# Sequence variants of a minibinder against DhaS

The target is the dihydroxyacetone kinase transcriptional activator DhaS from Bacillota.

Target sequence: MSLLTKKELAASLKKMMQKTPFDKITVKDLVKECGVNRQTFYYHFQDIYELLGWIYKTEALGAIADYKSYETWQQGFLKIFQYVGNNKEFCTNTIRSLGRDHLEEFLYSVTFNLLINVVEEVAVDKEVSQEDKNFIAGFYSYAFIGLLLDWLKKGAKENPEQVIDRLSKLIEGDMNRAISKYA

Starting binder sequence: MSERTSRLFGDFRRAFLAFLNAVYRSYMEPTPDAEREYRRRRQGFLEGAGAYFRSAKADVEAAQ

In silico complex, binder last:
Amino acid sequence: MSLLTKKELAASLKKMMQKTPFDKITVKDLVKECGVNRQTFYYHFQDIYELLGWIYKTEALGAIADYKSYETWQQGFLKIFQYVGNNKEFCTNTIRSLGRDHLEEFLYSVTFNLLINVVEEVAVDKEVSQEDKNFIAGFYSYAFIGLLLDWLKKGAKENPEQVIDRLSKLIEGDMNRAISKYA
Amino acid sequence: MSERTSRLFGDFRRAFLAFLNAVYRSYMEPTPDAEREYRRRRQGFLEGAGAYFRSAKADVEAAQ
């Protein structure tokens, strides 16, 4: 029951964000759109920014974060591109708003979790500290997020598989060299 | 890692944040000035990554 209500509030917010800047959407507007009262909204969320964070933390992350089922990290990155491309107006409206940290946190969480697994696999026979693994994964996470947001800014038109292929050749080569240094 | 390579990672992280903000600005105000800033910060981001990579590579070569 409460999950269904949260999902309906989320769907209404995403619909409104297709035509209205997020920072201009009020709880009053949202509950009117959703067909609930303000008390129902505040039962679930303190404010509209918490709802935005809930969407990224649950809906978006849930669409992507089955890291253990991906055969390759490239499959995981493809899902990240697909989510952002399929939710282009939602993500760009988020970027333009005071809520943009939720998108940034989402992207960092999913990319870091994919890349730390790659670093762990490359380091399996080597003595590399956890601090150095996190450092390497963090560097490539920033690089990937930068390229993803650049791709989105350009209209999300380039085939994500081509971007990921270029990244995989660079990342795997550079990670092997970096890990060999620390081993 | 050398002090130089560690410092260059910090520089890269700052260049990344500047690039991210320039991307945000280009969405909010698609003007020639915002586009120039985006291009400048994109170049700084790429140069920061390159500088870090070259320094990390030199550290490896010196250790051998």

All structures and binding outcomes described here come from computation, not from experiment.

## 1. Variant F12I/Y24K/Y27E

Given F12I/Y24K/Y27E, the variant is expected to fall short of the starting design, which is the initial reference. Three aromatic residues on binder helix 1 give way to one branched and two charged side chains. Neither design can be placed reliably on the target, so contacts cannot explain the difference.

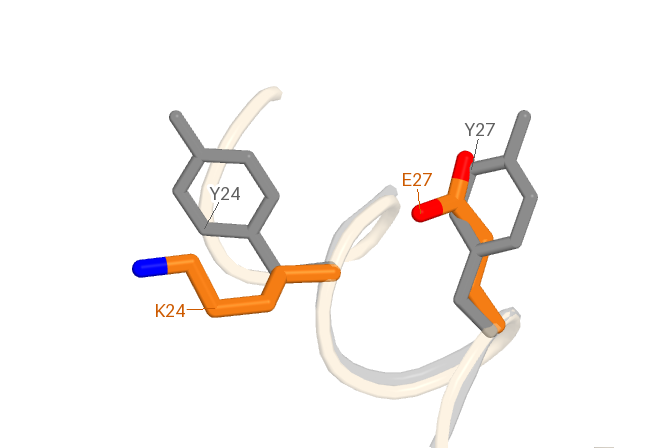
Y27E and Y24K, with the old binder laid onto the new pose, old side chains in gray and new ones in orange; target residues, blue in close-ups, are too distant to be drawn here. Only one of the repeated predictions is pictured each time, with dashes for its possible hydrogen bonds; the text goes by what most predictions agree on, which may be fewer bonds.

## 2. Variant R13K/E35K

In terms of predicted binding, R13K/E35K makes the binder inferior to the reference. R13K keeps a positive charge on helix 1, whereas E35K reverses a charge on helix 2. The binding mode remains uncertain, and both mutations are dropped.

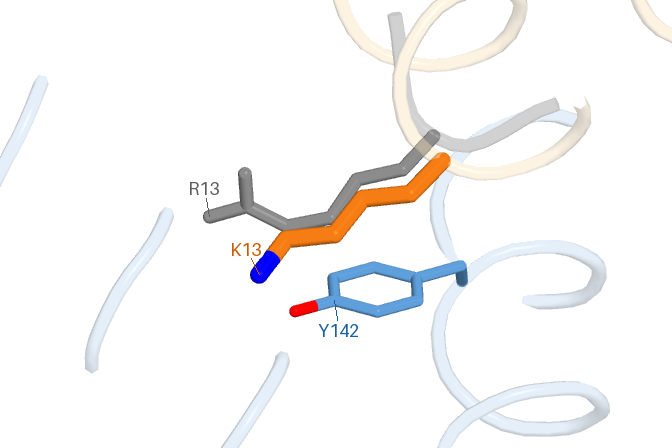
R13K on the binder, shown with target Tyr142.

## 3. Variant Y24F

With Y24F on the binder, computed binding is down relative to the reference. Only the hydroxyl of binder Tyr24 is removed, which suggests that this group is useful, although no partner can be assigned without a dependable pose. Tyrosine is retained.

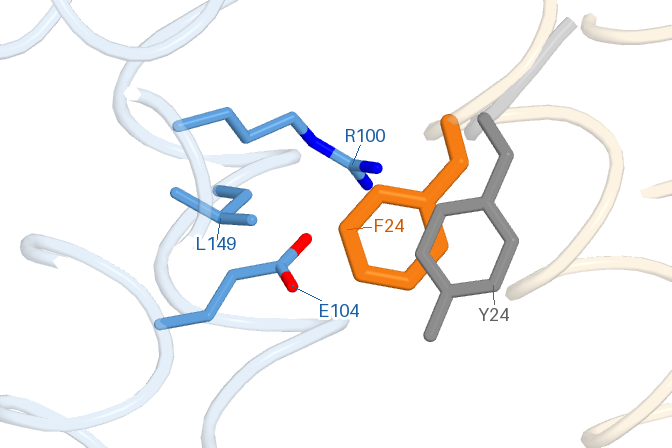
Y24F, with the old binder laid onto the new pose, beside target Arg100, Glu104 and Leu149.

## 4. Variant Y24F/F53Q

The binder with Y24F/F53Q is predicted to bind less avidly than the reference. The same hydroxyl is removed, and a polar amide replaces the ring of binder Phe53 on helix 2. The complex is again poorly defined, leaving the role of F53Q unresolved. The starting design remains the reference.

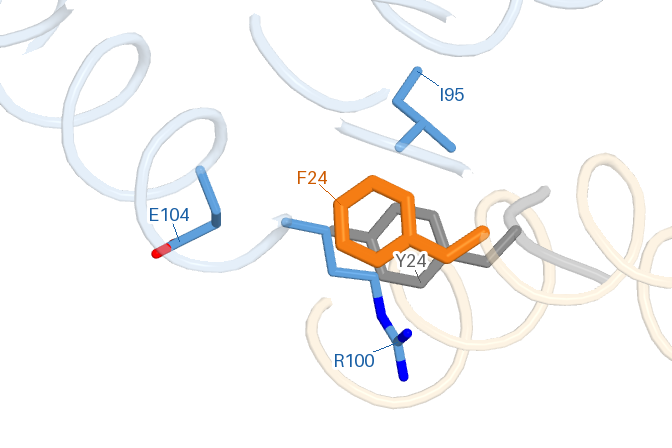
Y24F, shown with target Ile95, Arg100 and Glu104.

## 5. Variant S6K/F16Y/Y27M

The S6K/F16Y/Y27M variant's affinity is estimated to be far higher than that of the reference, and the binder now adopts a well-defined position on the target. On binder helix 1, Tyr16 rests against target Tyr142 and Ile145. Binder Met27 contacts target Ile95 and Lys153 and forms a backbone hydrogen bond to target Arg96, while binder Lys6 has no persistent partner.

An aromatic ring plausibly suits the first patch, and flexible methionine can adapt to an isoleucine and the aliphatic stem of a lysine. The gain cannot be assigned to any one mutation. All three are carried forward in the new reference.

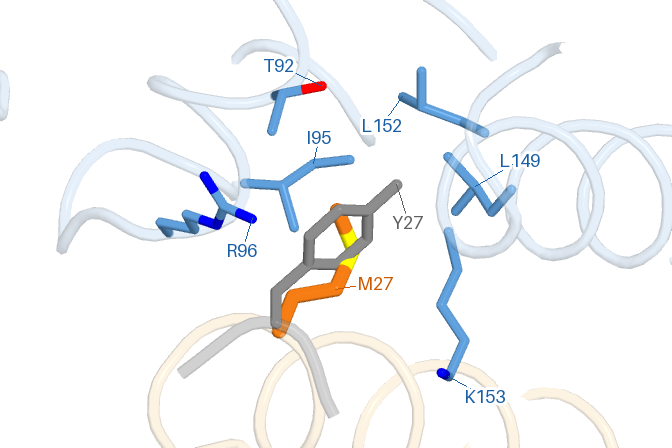
Y27M among target Thr92, Ile95, Arg96, Leu149, Leu152 and Lys153.

## 6. Variant F19M/F53I

Given F19M/F53I, the variant is expected to bind less well than the reference. Binder Phe19 lies against target Gly146 and Asp150, but methionine keeps only the glycine contact. Binder Phe53 reaches target Phe139, Tyr140, Leu170 and Ile171, of which isoleucine retains Phe139 alone.

Reduced packing at either site may account for the decline. New contacts from binder Lys6, a salt bridge to target Glu131 and packing with target Phe135, do not make up for it, and the variant is set aside.

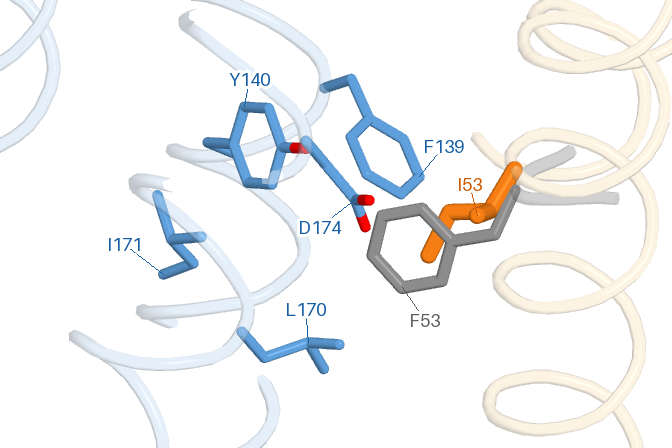
F53I, shown with target Phe139, Tyr140, Leu170, Ile171 and Asp174.

## 7. Variant M28D/V60A

In terms of modelled binding, M28D/V60A leaves the binder on par with the reference. Binder Met28 leans on target Arg96, which aspartate only grazes despite its complementary charge. Shortening binder Val60 to alanine removes contacts with target Arg177 and Lys181. These interactions near the helix ends appear dispensable, and the reference is unchanged.

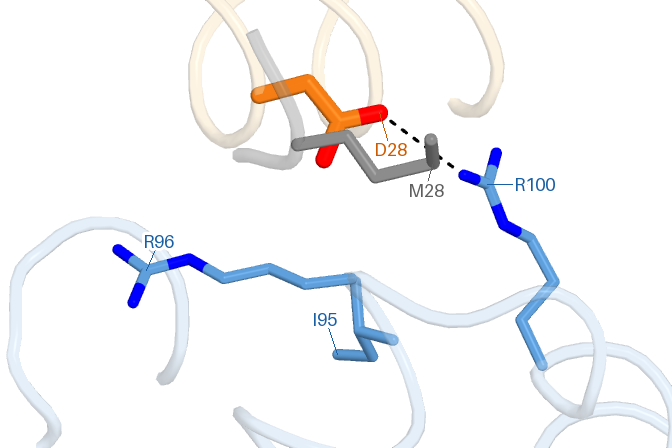
M28D beside target Ile95, Arg96 and Arg100.

## 8. Variant R13K/N21D

With R13K/N21D on the binder, predicted binding is essentially flat against the reference. Binder Lys13 preserves the packing of arginine against target Tyr142 but not its hydrogen bond, which therefore seems to matter little. Binder position 21 makes no lasting contact as either asparagine or aspartate. Neither mutation is kept.

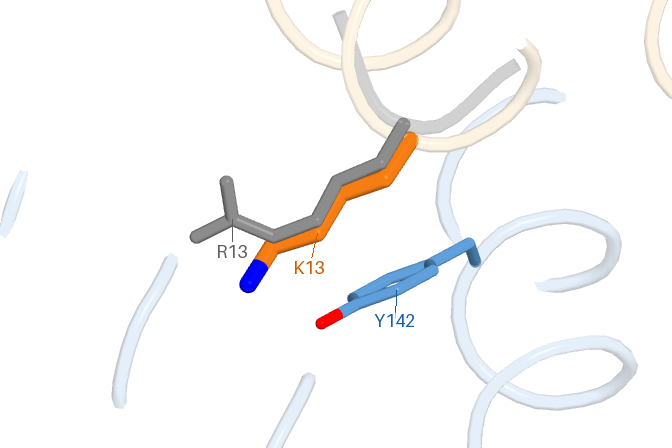
R13K next to target Tyr142.

## 9. Variant Y16R

The binder with Y16R is expected to bind far less avidly than the reference. Binder Tyr16 spans target Tyr142 and Ile145. Arginine still touches Tyr142 and hydrogen-bonds to its backbone, but no longer reaches Ile145. The likely cost is the exchange of an aromatic ring for a charged group on a largely nonpolar patch.

Elsewhere, binder Lys6 gains contact with target Phe135, and binder Arg13 loses its hydrogen bond to target Tyr142, a loss tolerated in variant 8. The binder keeps Tyr16.

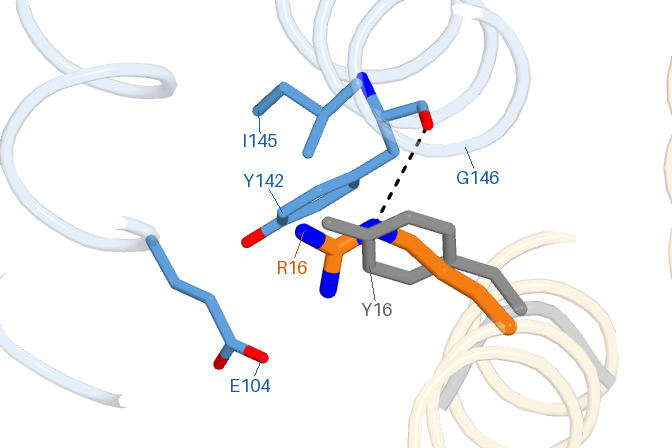
Y16R, shown with target Glu104, Tyr142, Ile145 and Gly146.

## 10. Variant Y24F/E35R/K57Q

The Y24F/E35R/K57Q variant's affinity is estimated to be much lower than that of the reference. Binder Phe24 still sits against target Ile95, Arg100 and Leu149, but lacks the hydrogen bond and packing that tyrosine makes with target Glu104. E35R abolishes a salt bridge to target Lys153, and K57Q removes only a glancing contact with target Arg177. Binder Lys6 again picks up target Phe135.

The lost polar interactions are the probable causes, consistent with the effect of Y24F alone in variant 3, but their shares cannot be separated. The reference stands.

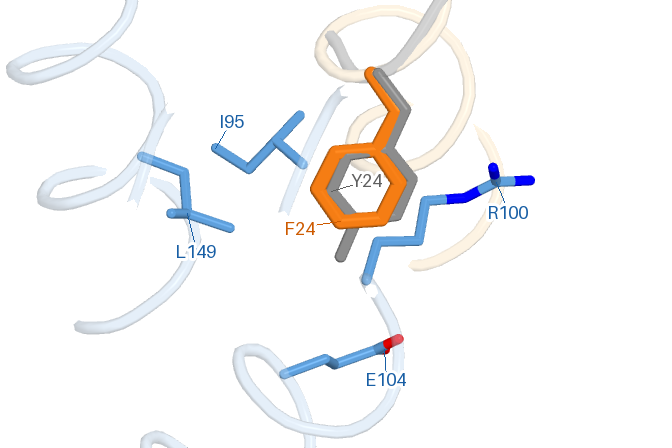
Y24F among target Ile95, Arg100, Glu104 and Leu149.

## 11. Variant L17R

Given L17R, the variant is expected to surpass the reference in binding the target. Binder Leu17 on helix 1 has no stable contact, whereas the longer, positively charged arginine forms a salt bridge with target Glu104. This added pairing probably explains the gain, which comes even though binder Arg13 loses its hydrogen bond to target Tyr142. L17R joins the reference.

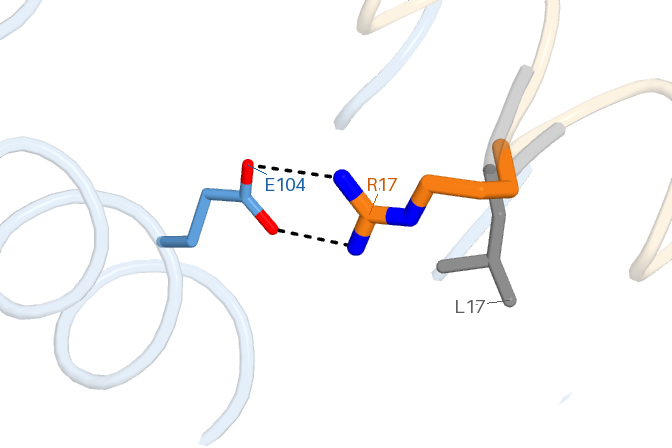
L17R, shown with target Glu104.

## 12. Variant F9L/R17W/K57I

In terms of computed binding, F9L/R17W/K57I makes the binder markedly inferior to the reference. Binder Phe9 covers target Phe135, Gly138, Phe139 and Tyr142, while leucine reaches only Phe135. Binder Trp17 touches target Glu104 but cannot replace the salt bridge, and binder position 57 trades a marginal contact with target Asp174 for one with Arg177.

Binder Tyr24 also loses target Leu149, and binder Phe53 gains target Asp174. Variant 11 makes the missing salt bridge a plausible contributor, although no mutation is isolated here. None is retained.

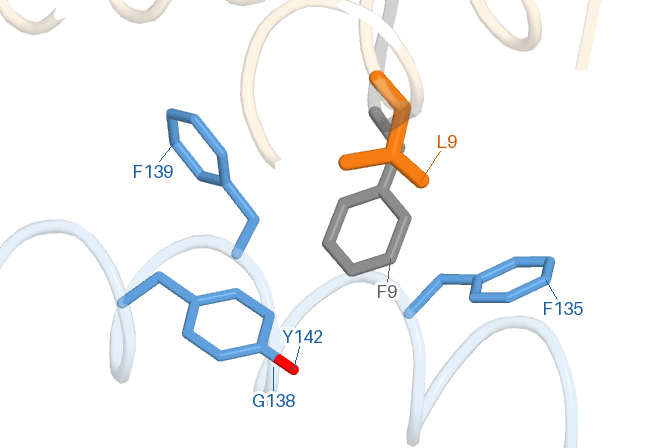
F9L beside target Phe135, Gly138, Phe139 and Tyr142.

## 13. Variant V23I/F53L

With V23I/F53L on the binder, predicted binding is up relative to the reference. Binder Val23 touches only target Lys153, and the extra carbon of isoleucine extends this to target Leu149 and Asp150. One helical turn away, binder Met27 gains target Thr92. Binder Leu53 gives up target Leu170 but holds both Phe139 and Tyr140, unlike the isoleucine in variant 6.

Fuller packing along helix 1 may underlie the improvement, but neither mutation is tested alone. Both pass into the new reference.

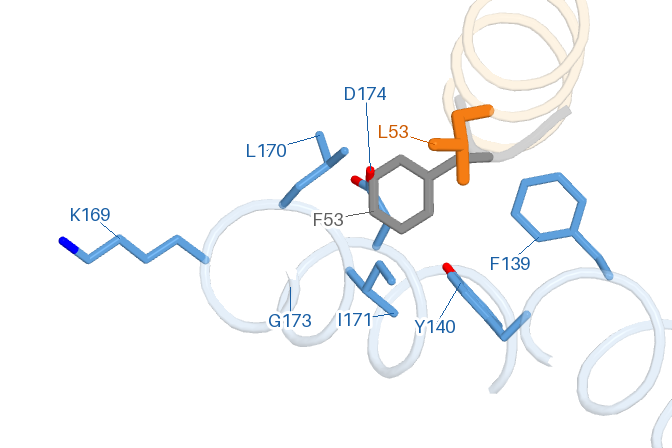
F53L, shown with target Phe139, Tyr140, Lys169, Leu170, Ile171, Gly173 and Asp174.

## 14. Variant F12P/E35K/D59Q

The binder with F12P/E35K/D59Q is predicted to bind much less avidly than the reference, and it can no longer be positioned with confidence. In the reference, binder Phe12 nestles against target Phe139, Tyr142 and Ala143, binder Glu35 pairs with target Lys153, and binder Asp59 has no consistent partner.

Proline removes the aromatic ring and, lacking a backbone amide hydrogen, may distort helix 1. E35K could also turn an attraction into a repulsion. The variant is discarded.

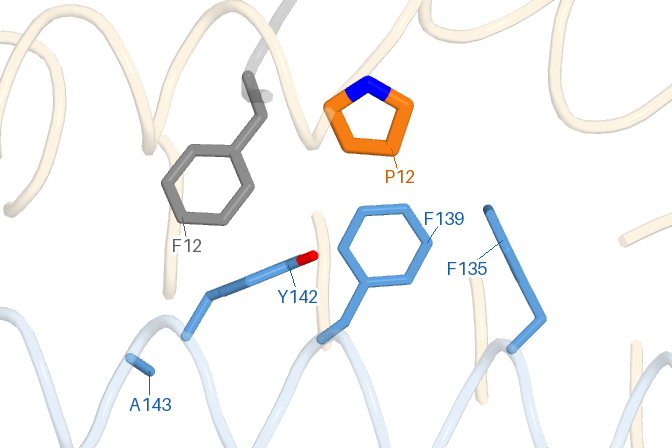
F12P, shown with target Phe135, Phe139, Tyr142 and Ala143.

## 15. Variant Y16A/F45N/A49L

The Y16A/F45N/A49L variant's affinity is estimated to be far below that of the reference. Binder Ala16 merely brushes target Tyr142 and loses Ile145. On helix 2, binder Asn45 forfeits the contacts of phenylalanine with target Ala143 and Gly146, while binder Leu49 touches target Phe139 as alanine does.

In addition, binder Leu20 exchanges target Glu104 for Ile145, and binder Phe9 loses target Tyr142. Removing two rings probably leaves the central target helix poorly covered, in keeping with variant 9. These mutations are not adopted.

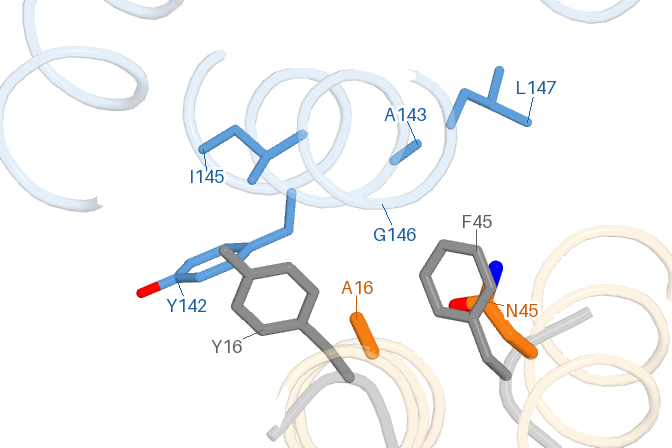
Y16A and F45N with target Tyr142, Ala143, Ile145, Gly146 and Leu147.

## 16. Variant F9N/L20V/R42A

Given F9N/L20V/R42A, the variant is expected to roughly equal the reference in binding. Binder Asn9 retains only target Phe135 but adds a hydrogen bond to its backbone. Binder Val20 keeps target Leu149 and loses Glu104. R42A removes a salt bridge to target Asp150, along with a like-charge approach to target Lys154.

New contacts may offset the losses: binder Met1 makes a backbone hydrogen bond to target Asp132, binder Lys6 meets target Phe135, and binder Tyr16 hydrogen-bonds to target Glu104. A ring at binder position 9 is thus not always needed, which cautions against blaming F9L for variant 12. The reference is kept.

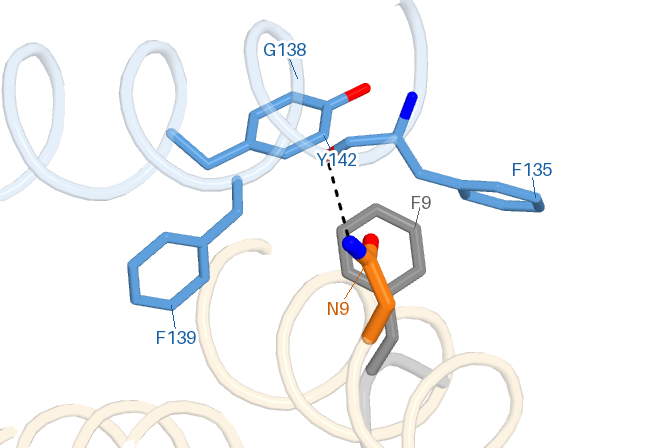
F9N beside target Phe135, Gly138, Phe139 and Tyr142.

## Preferred design and interface requirements

Variant 13 ranks best overall, with a confidently modelled interface and predicted binding far above that of the start. It carries S6K/F16Y/L17R/V23I/Y27M/F53L.

Final binder sequence: MSERTKRLFGDFRRAYRAFLNAIYRSMMEPTPDAEREYRRRRQGFLEGAGAYLRSAKADVEAAQ

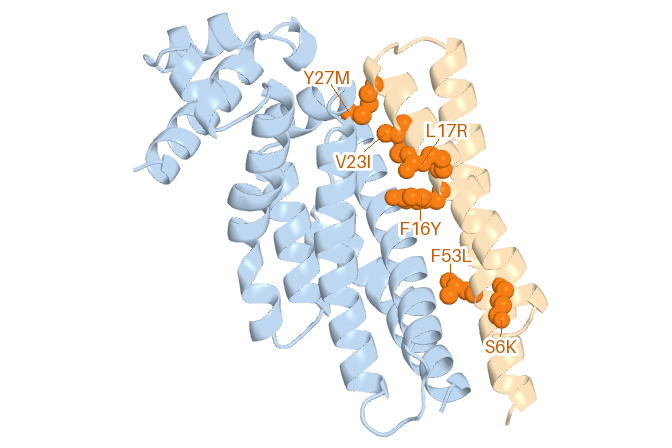
The whole final complex, with the target in pale blue, the binder in pale orange and side chains that differ from the start as orange spheres.

The predictions favor aromatic coverage of the target's helical surface from Phe139 to Gly146. Binder Tyr16 has the most direct support, while the evidence for binder Phe12, Phe19 and Phe45 comes from combined mutations. Nonpolar side chains extend this core, with binder Ile23 and Met27 near target Leu149, Lys153 and Ile95, and binder Leu53 against target Phe139 and Tyr140.

Around the core, the models prefer complementary polar groups: binder Arg17 and the hydroxyl of binder Tyr24 for target Glu104 and, less certainly, binder Glu35 for target Lys153. Binder positions 13, 21, 28 and 60 appear more tolerant, as do 9, 20 and 42 when changed together. The predictions argue against arginine at binder position 16 and phenylalanine at 24. On the evidence of combined mutations, they also disfavor small or polar replacements for the core rings, a positive charge at 35 and proline within helix 1.